Substitutions in a nanobody against a RelE/StbE family toxin

The target is a bacterial type II toxin-antitoxin system mRNA interferase toxin of the RelE/StbE family.

Target sequence: MAYQVRIAKSATREIRSLDPQVKERIKVKLRWLGDNAEKVIHHRLSGLVLNQKEVFRLRVGDWRVFYLLSHENKEIQVLTVIHRSEAYRSLP

Starting nanobody, numbered sequentially along the chain: QVQLVESGGGLVQAGGSLRLSCAASGLTSTPITMGWFRQAPGKEREFVAAIVLVAGAKYADSVKGRFTISRDNSKNTQYLQMNSLKPEDTAVYYCAASHGSQYRRESAYGYWGQGTQVTVSS

Here is the predicted structure of the unmutated complex.
């Protein structure tokens, strides 16, 4: 059963600034994530909570897509996208 | 109405320490990035530090090893511990917040505080 993928305003701006090929790869992978959300093992970020919800990560090449997940509402909310070089810090 | 309120500024001798706080109210969701900028007299506002929820702490080169940023998401509050202060750190310090991950440029931030004065005497 497909989940609705919503992209936050800030994430939309971030994605629009990327090279066209990177944008397309992210779009394809997010569609896949929505279509497979019940079956896929989601990568949870340990100790990271936003608005009382756990934060998850999706790898797309050198980019990381961070999202919230609701199985109850069958929704994925994309929060932000960052390059892997910026993501290699001591995460909580 | 979103408000960011800085506190903890003041006068301190060189080599001393101060701890700045920034409390955010009126936010409907926790910001991804909270940061600090500073502006010295006659200079442009410059990046000092930021904590990005999914990427950790980021620092300007001039403060690395001396300043430590942290945040308490349950209170929408961030802190800047400033150690080994120098006269060159004298500035108005501004708190800022963003729902995105870009942290270095002023234009990345949609919410700003009014600033708190830090003065480091020699």
């Amino acid at each position: 059963m497909a989940y609705q993928v919503r992209i936050a305003k800030s994430a939309t701006r971030e994605i629009r600034s990327l090279d066209p090929q990177v944008k397309e790869r992210i779009k394809v992978k997010l569609r896949w994530l929505g279509d497979n959300a019940e079956k896929v093992i989601h990568h949870r970020l340990s100790g990271l909570v936003l608005n009382q919800k756990e934060v998850f990560r999706l790898r797309v090449g050198d980019w990381r897509v961070f999202y919230l997940l609701s199985h109850e509402n069958k929704e994925i909310q994309v929060l932000t996208v960052i390059h892997r070089s910026e993501a290699y810090r001591s995460l909580p | 109405q979103v408000q960011l309120v800085e506190s903890g500024g003041g006068l301190v001798q060189a080599g001393g320490s101060l701890r700045l706080s920034c409390a955010a109210s009126g936010l409907t969701s926790t910001p991804i990035t909270m940061g600090w900028f500073r502006q010295a007299p006659g200079k442009e506002r410059e990046f000092v530090a930021a904590i990005v929820l999914v990427a950790g702490a980021k620092y300007a080169d001039s403060v690395k090893g001396r300043f430590t940023i942290s945040r308490d998401n349950s209170k929408n509050t961030q802190y800047l511990q400033m150690n080994s202060l120098k006269p060159e750190d004298t500035a108005v310090y501004y708190c800022a917040a963003s729902h995105g991950s870009q942290y270095r440029r002023e234009s990345a931030y949609g919410y700003w505080g009014q600033g708190t004065q830090v003065t480091v005497s020699s």

Every structure and every effect on binding described here comes from computer prediction, not from measurement.

The G100L variant's affinity for the target is estimated to be far lower than that of the starting design, the initial template. In CDR3, G100 only grazes target S10, E14 and T80, and with leucine there the model cannot place the binder reliably. The loop may need glycine's small size or its backbone freedom.

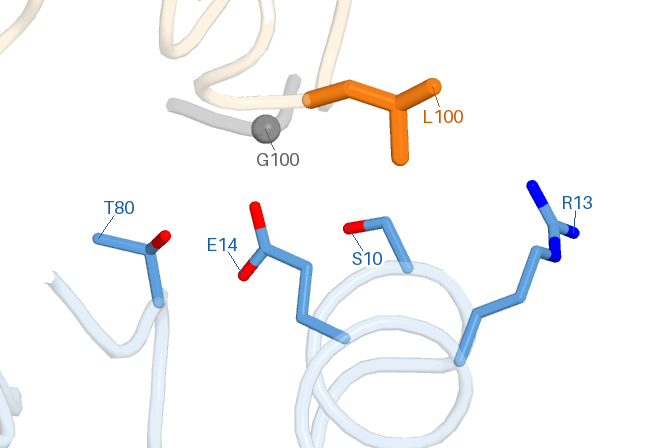
G100L beside target S10, R13, E14 and T80, with the old side chain in gray, the new one in orange and target residues in blue. The close-ups each come from a single predicted structure, whose polar contacts are dashed; some don't hold up in repeat predictions, and the text doesn't count them.

Carrying G100Y+S101N, the binder is predicted to underperform the template by a wide margin. Binder S101 normally hydrogen bonds through its backbone to target E14 and T80, and also rests against T80 with a further hydrogen bond. The variant has no dependable pose. Both side chains grow, so crowding is plausible, but either could be responsible.

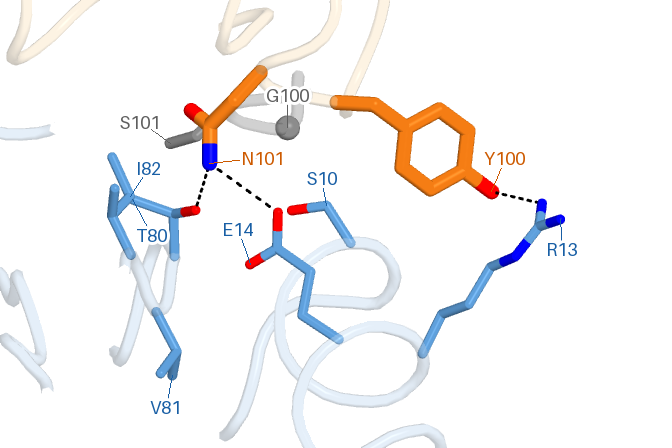
G100Y+S101N near target S10, R13, E14, T80, V81 and I82.

With T30G, predicted binding stays about the same. This CDR1 position gives up its packing on target L50 and one hydrogen bond to target N51, but keeps its backbone bond to N51. Binder S29 gains a bond to N51, perhaps compensating, while binder Y103 loses one to target E86. The threonine side chain appears dispensable, though the template retains it.

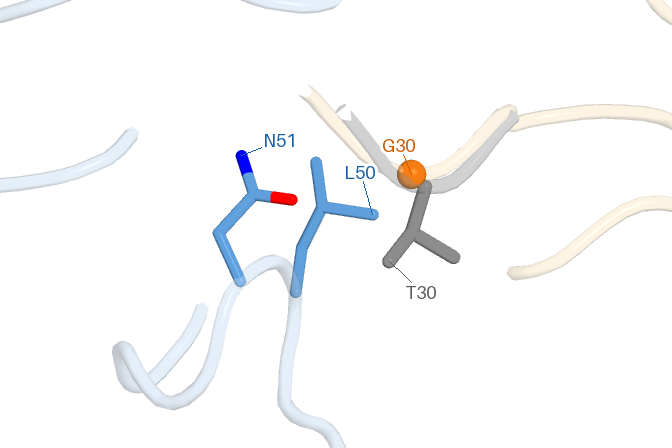
T30G beside target L50 and N51.

When S101E is present, the binder's hold on the target is expected to loosen sharply. No credible complex emerges to replace the serine's contacts with target E14 and T80. Glutamate is longer and would bring a negative charge near E14, so both bulk and repulsion may count against it.

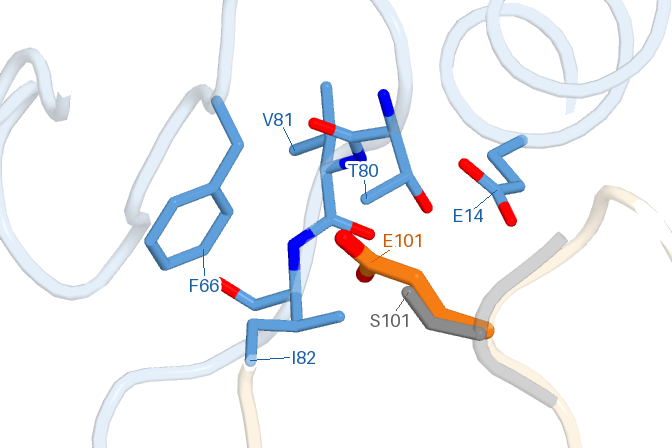
S101E laid onto the template's pose, with target E14, F66, T80, V81 and I82.

The computed outcome for A55D+K58A+G100Y, compared with the template, is a large loss. In CDR2, A55 lightly touches target I82, E86 and A87, while K58 makes a salt bridge to E86 and a hydrogen bond to its backbone. The variant removes that positive charge, adds a negative one nearby and enlarges position 100 again. Its pose is uncertain, and the three effects cannot be separated.

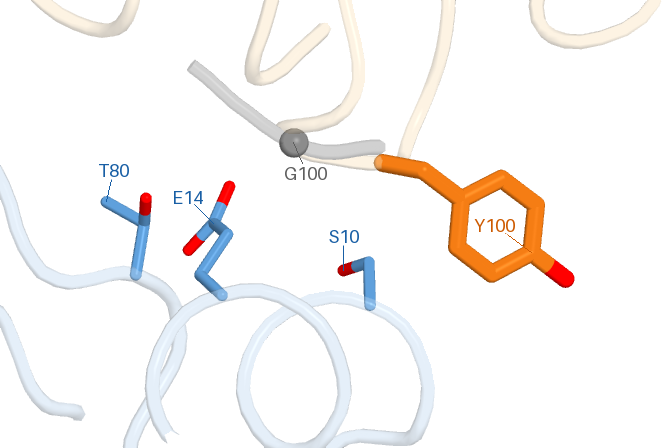
The G100Y substitution of this variant, with target S10, E14 and T80.

The Q102R variant's affinity is estimated to be higher than the template's. The CDR3 glutamine hardly reaches target E14, whereas arginine lies against it, forms a salt bridge with it and hydrogen bonds to the backbone of target V81. A long, positively charged side chain seems well suited to joining this helical glutamate to the nearby strand. This variant becomes the template.

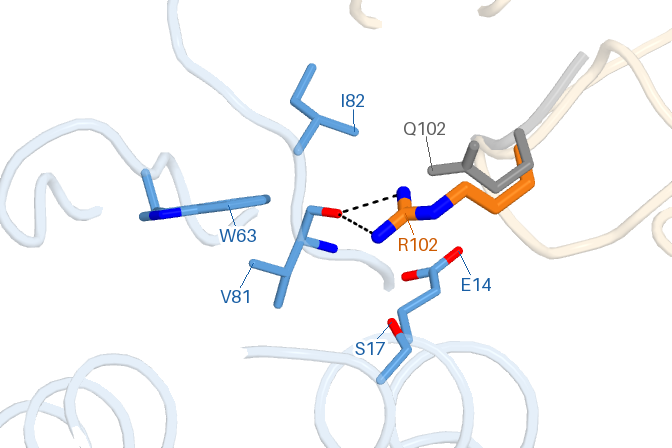
Q102R among target E14, S17, W63, V81 and I82.

The binder carrying Y103N is predicted to fall far short of the template. Binder Y103 makes only marginal contact with target E86 in this template, yet asparagine leaves the model without a trustworthy pose. So light a contact does not explain the loss; the aromatic ring may help support the shape of CDR3.

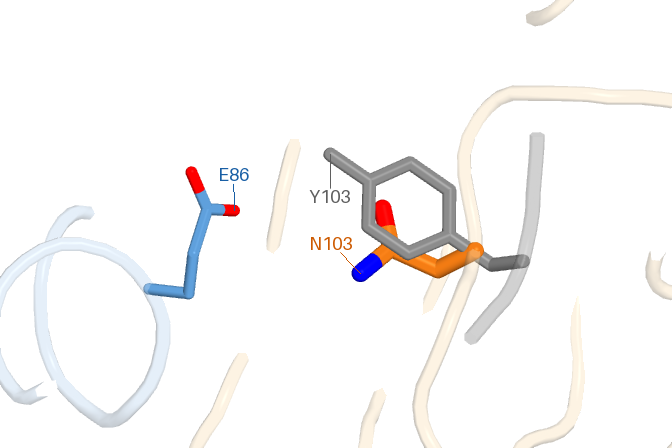
Y103N beside target E86.

For S29N, modelled binding is essentially unchanged. The CDR1 serine just brushes target N51, while asparagine packs against it and adds a hydrogen bond. Such a bond in a target loop may be worth little more than the bonds to water it replaces. The template keeps S29.

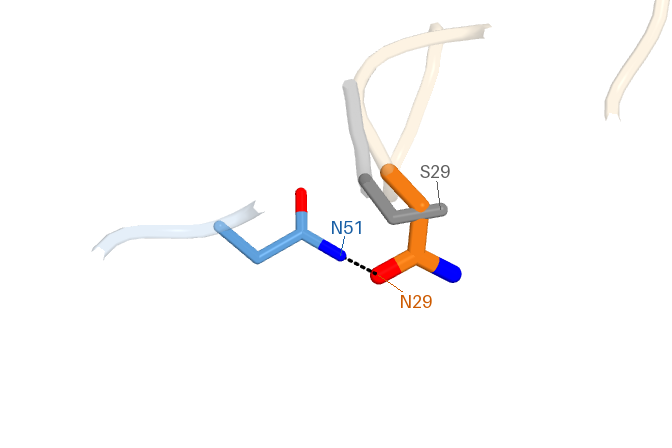
S29N beside target N51.

With S101V in place, the binder's grip is expected to weaken greatly. Valine has no hydroxyl and branches close to the backbone that serine uses to bond to target E14 and T80, and no reliable pose is found. Since neutral valine and charged glutamate both fare badly, a snug site that suits a small polar residue is the likelier explanation than charge alone.

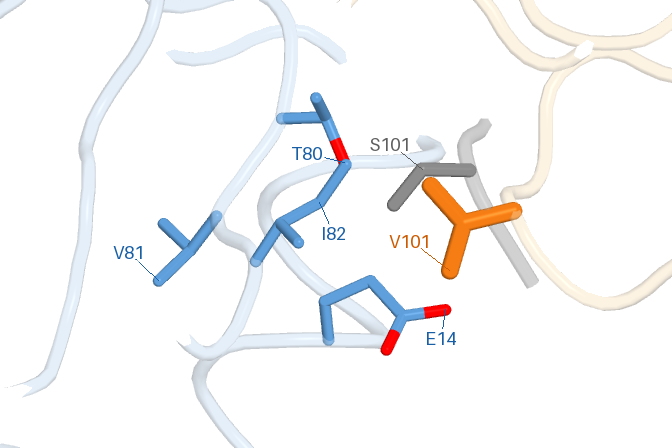
S101V near target E14, T80, V81 and I82.

The predicted result for S29D+I32S is a heavy loss, with no well-defined complex. In the template, binder S29 barely meets target N51, and I32, also in CDR1, packs against the target strand at L79. Losing that hydrophobic contact is a reasonable suspect, but the new charge at 29 may also contribute.

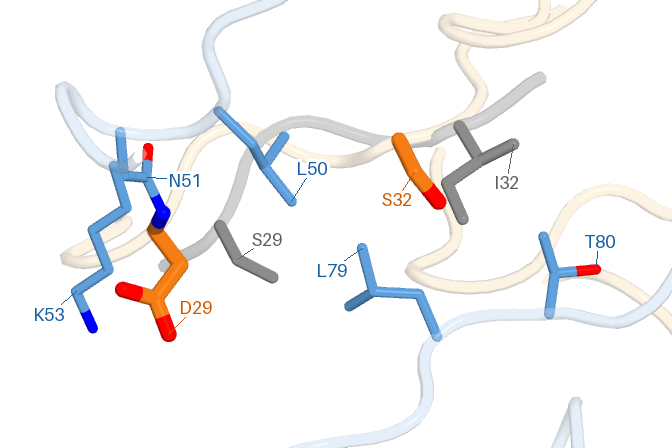
S29D+I32S near target L50, N51, K53, L79 and T80.

The affinity of V54M+H99E is estimated to exceed the template's. In CDR2, valine packs only against target F66, while methionine also reaches T80 and I82. Position 99 in CDR3 keeps its backbone hydrogen bond to target S10, and binder S101 gains packing on target I82 and a bond to the V81 backbone. Fuller coverage of this largely hydrophobic surface could explain the gain, though neither substitution is tested alone. Both pass into the template.

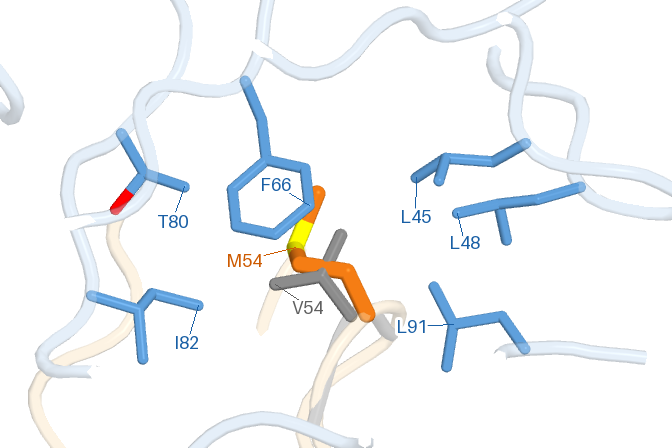
The V54M substitution of this variant, among target L45, L48, F66, T80, I82 and L91.

On this updated template, S29N is predicted to perform about as well as serine. Asparagine again turns a faint contact with target N51 into packing and a hydrogen bond, and again these bring no clear benefit. It is not carried forward here.

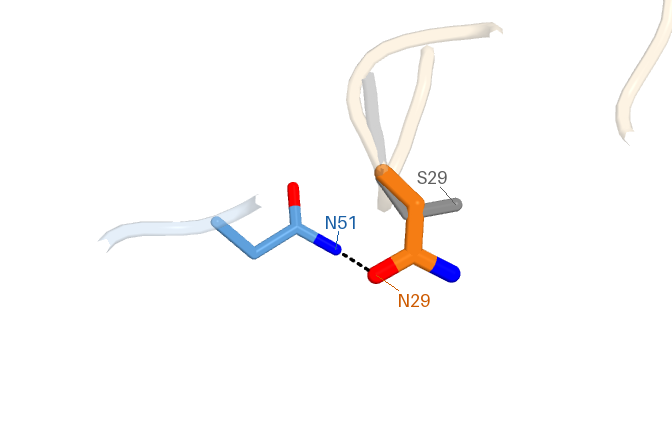
S29N on the updated template, beside target N51.

With S29N+T30S, computed binding remains level with the template's. Binder N29 hydrogen bonds to target N51, and S30 preserves both of threonine's bonds to that residue while losing the packing on target L50. As with T30G, this packing seems to matter little. The template is unchanged.

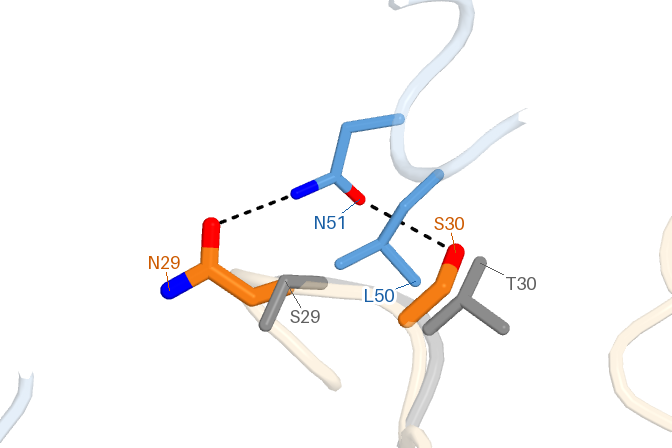
S29N+T30S beside target L50 and N51.

Given S29G+L53G, the binder's hold is expected to slacken severely, and its placement becomes uncertain. Binder S29 scarcely touches target N51, but L53 in CDR2 lies against target L48 and L50. Stripping the leucine from this hydrophobic pair is probably the greater cost, although two new glycines could also make the loops too flexible.

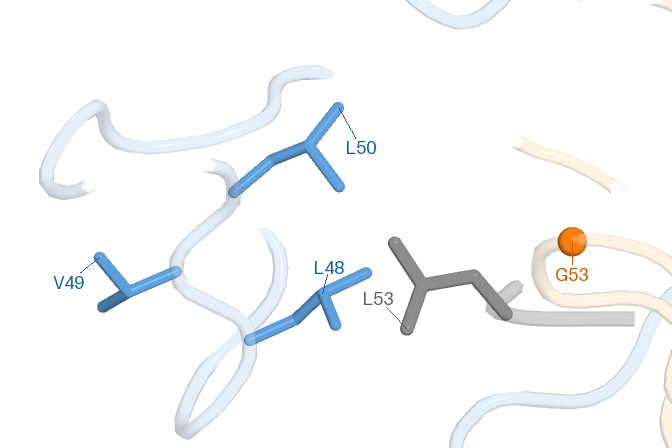
The L53G substitution of this variant, with target L48, V49 and L50.

The modelled outcome for S29N+P31L+V52I is a gain over the template. Binder N29 packs against target N51, and L31 grazes target L50 where proline had no steady contact. In CDR2, I52 gives up valine's slight contact with target I82, and binder T30 loses its packing on L50 and both bonds to N51. These contacts do not account for the improvement. S29N alone was neutral earlier, so loop reshaping by the other substitutions, or by the combination, is a possibility. All three join the template.

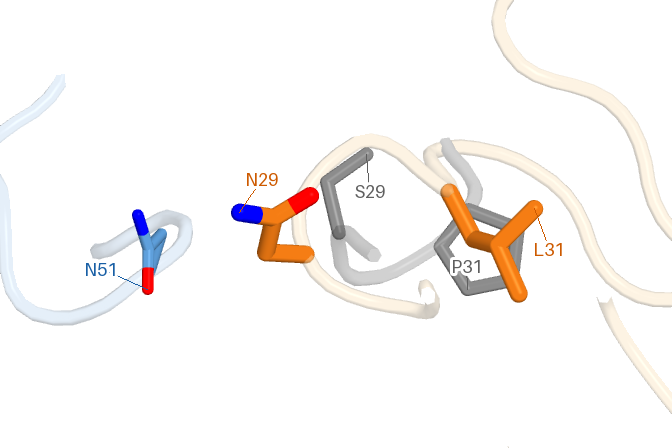
The S29N and P31L substitutions of this variant, with target N51.

The G100K+R102I+Y103F variant's affinity is estimated to be far below the template's, and no convincing pose remains. Lysine adds bulk at the glycine next to target S10, E14 and T80. Isoleucine cannot make R102's salt bridge to target E14, and phenylalanine lacks the hydroxyl for Y103's hydrogen bond to target E86, against which the tyrosine now also packs. Any of these could contribute.

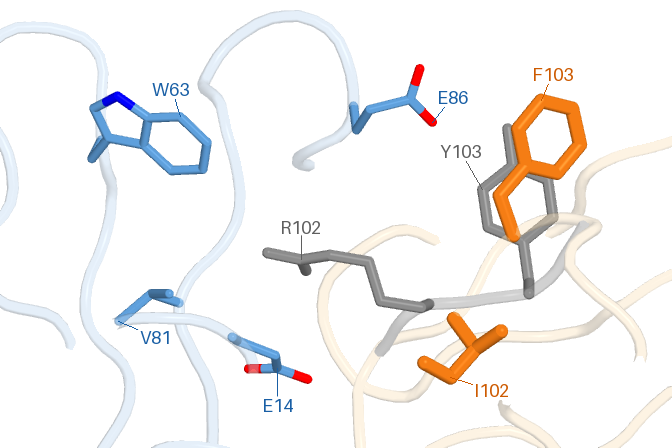
R102I and Y103F from this variant laid onto the template's pose, with target E14, W63, V81 and E86.

Carrying T30W+G56M, the binder is predicted to do much worse than the template. T30 and the CDR2 residue G56 only skim target L50 and Y88, respectively. Tryptophan instead packs against target L68, Q77 and L79, and methionine against I82 and A87, but the pose shifts. Binder L53 trades target L50 for F66, and M54 loses F66 and T80, although S101 gains a hydrogen bond to target E14. The added bulk seems to win new contacts by displacing more useful ones.

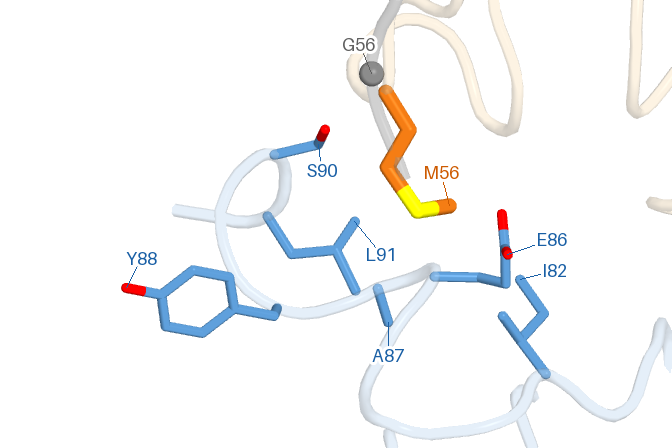
The G56M substitution of this variant, near target I82, E86, A87, Y88, S90 and L91.

For N29K, predicted binding deteriorates. Asparagine packs against target N51, whereas lysine finds no steady partner. Binder T30 regains its packing on target L50 and S101 a bond to the target V81 backbone, without making up the difference. The long, charged side chain may simply fit this loop less well. The template keeps N29.

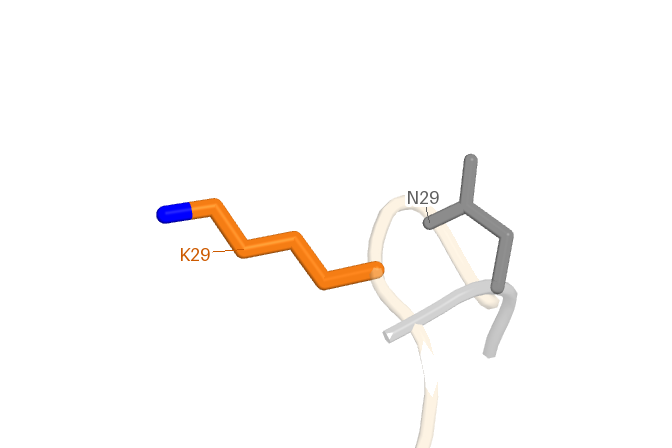
N29K with the template laid onto the variant's pose, where no target residue is close enough to be drawn.

The best design overall carries S29N+P31L+V52I+V54M+H99E+Q102R. It is predicted to bind far better than the starting nanobody, with a confidently modelled interface.

Final sequence: QVQLVESGGGLVQAGGSLRLSCAASGLTNTLITMGWFRQAPGKEREFVAAIILMAGAKYADSVKGRFTISRDNSKNTQYLQMNSLKPEDTAVYYCAASEGSRYRRESAYGYWGQGTQVTVSS

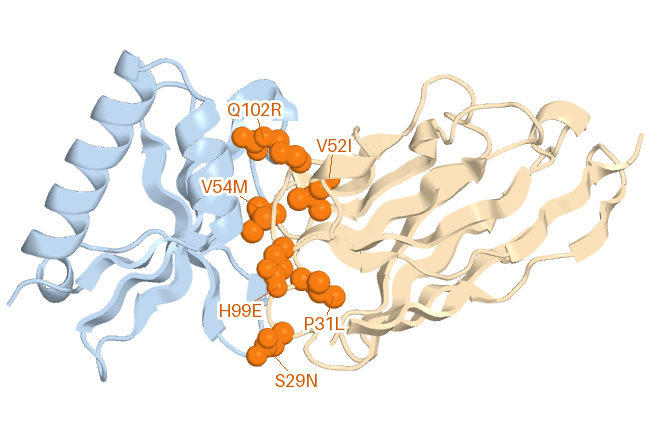
The final complex, with the target in pale blue, the binder in pale orange and the side chains that differ from the start as orange spheres.

The predictions favor a binder that covers the target's strands with hydrophobic side chains and meets its two interface glutamates with positive charge. Binder I32 packs on target L79 and T80, L53 on L48 and L50, and M54 on F66, T80 and I82. Arginine at binder position 102, the one gain traced to a single substitution, pairs with target E14. Binder K58 and R104 form salt bridges to target E86, though neither is tested alone.

In CDR3 they also favor glycine at 100, serine at 101 and tyrosine at 103, while position 99 bonds to target S10 through its backbone as either histidine or glutamate. CDR1 is more forgiving, accepting serine or asparagine at 29 and small residues at 30, and extra hydrogen bonds to target N51 bring little. L31 and I52 are worth retaining as part of a favorable combination. The changes to avoid are larger residues at 100 or 101, asparagine at 103 and lysine at 29. On the weaker evidence of combined substitutions, the predictions also disfavor shrinking I32 or L53, removing the positive charges at 58 or 102, and adding bulk at 30 and 56 together.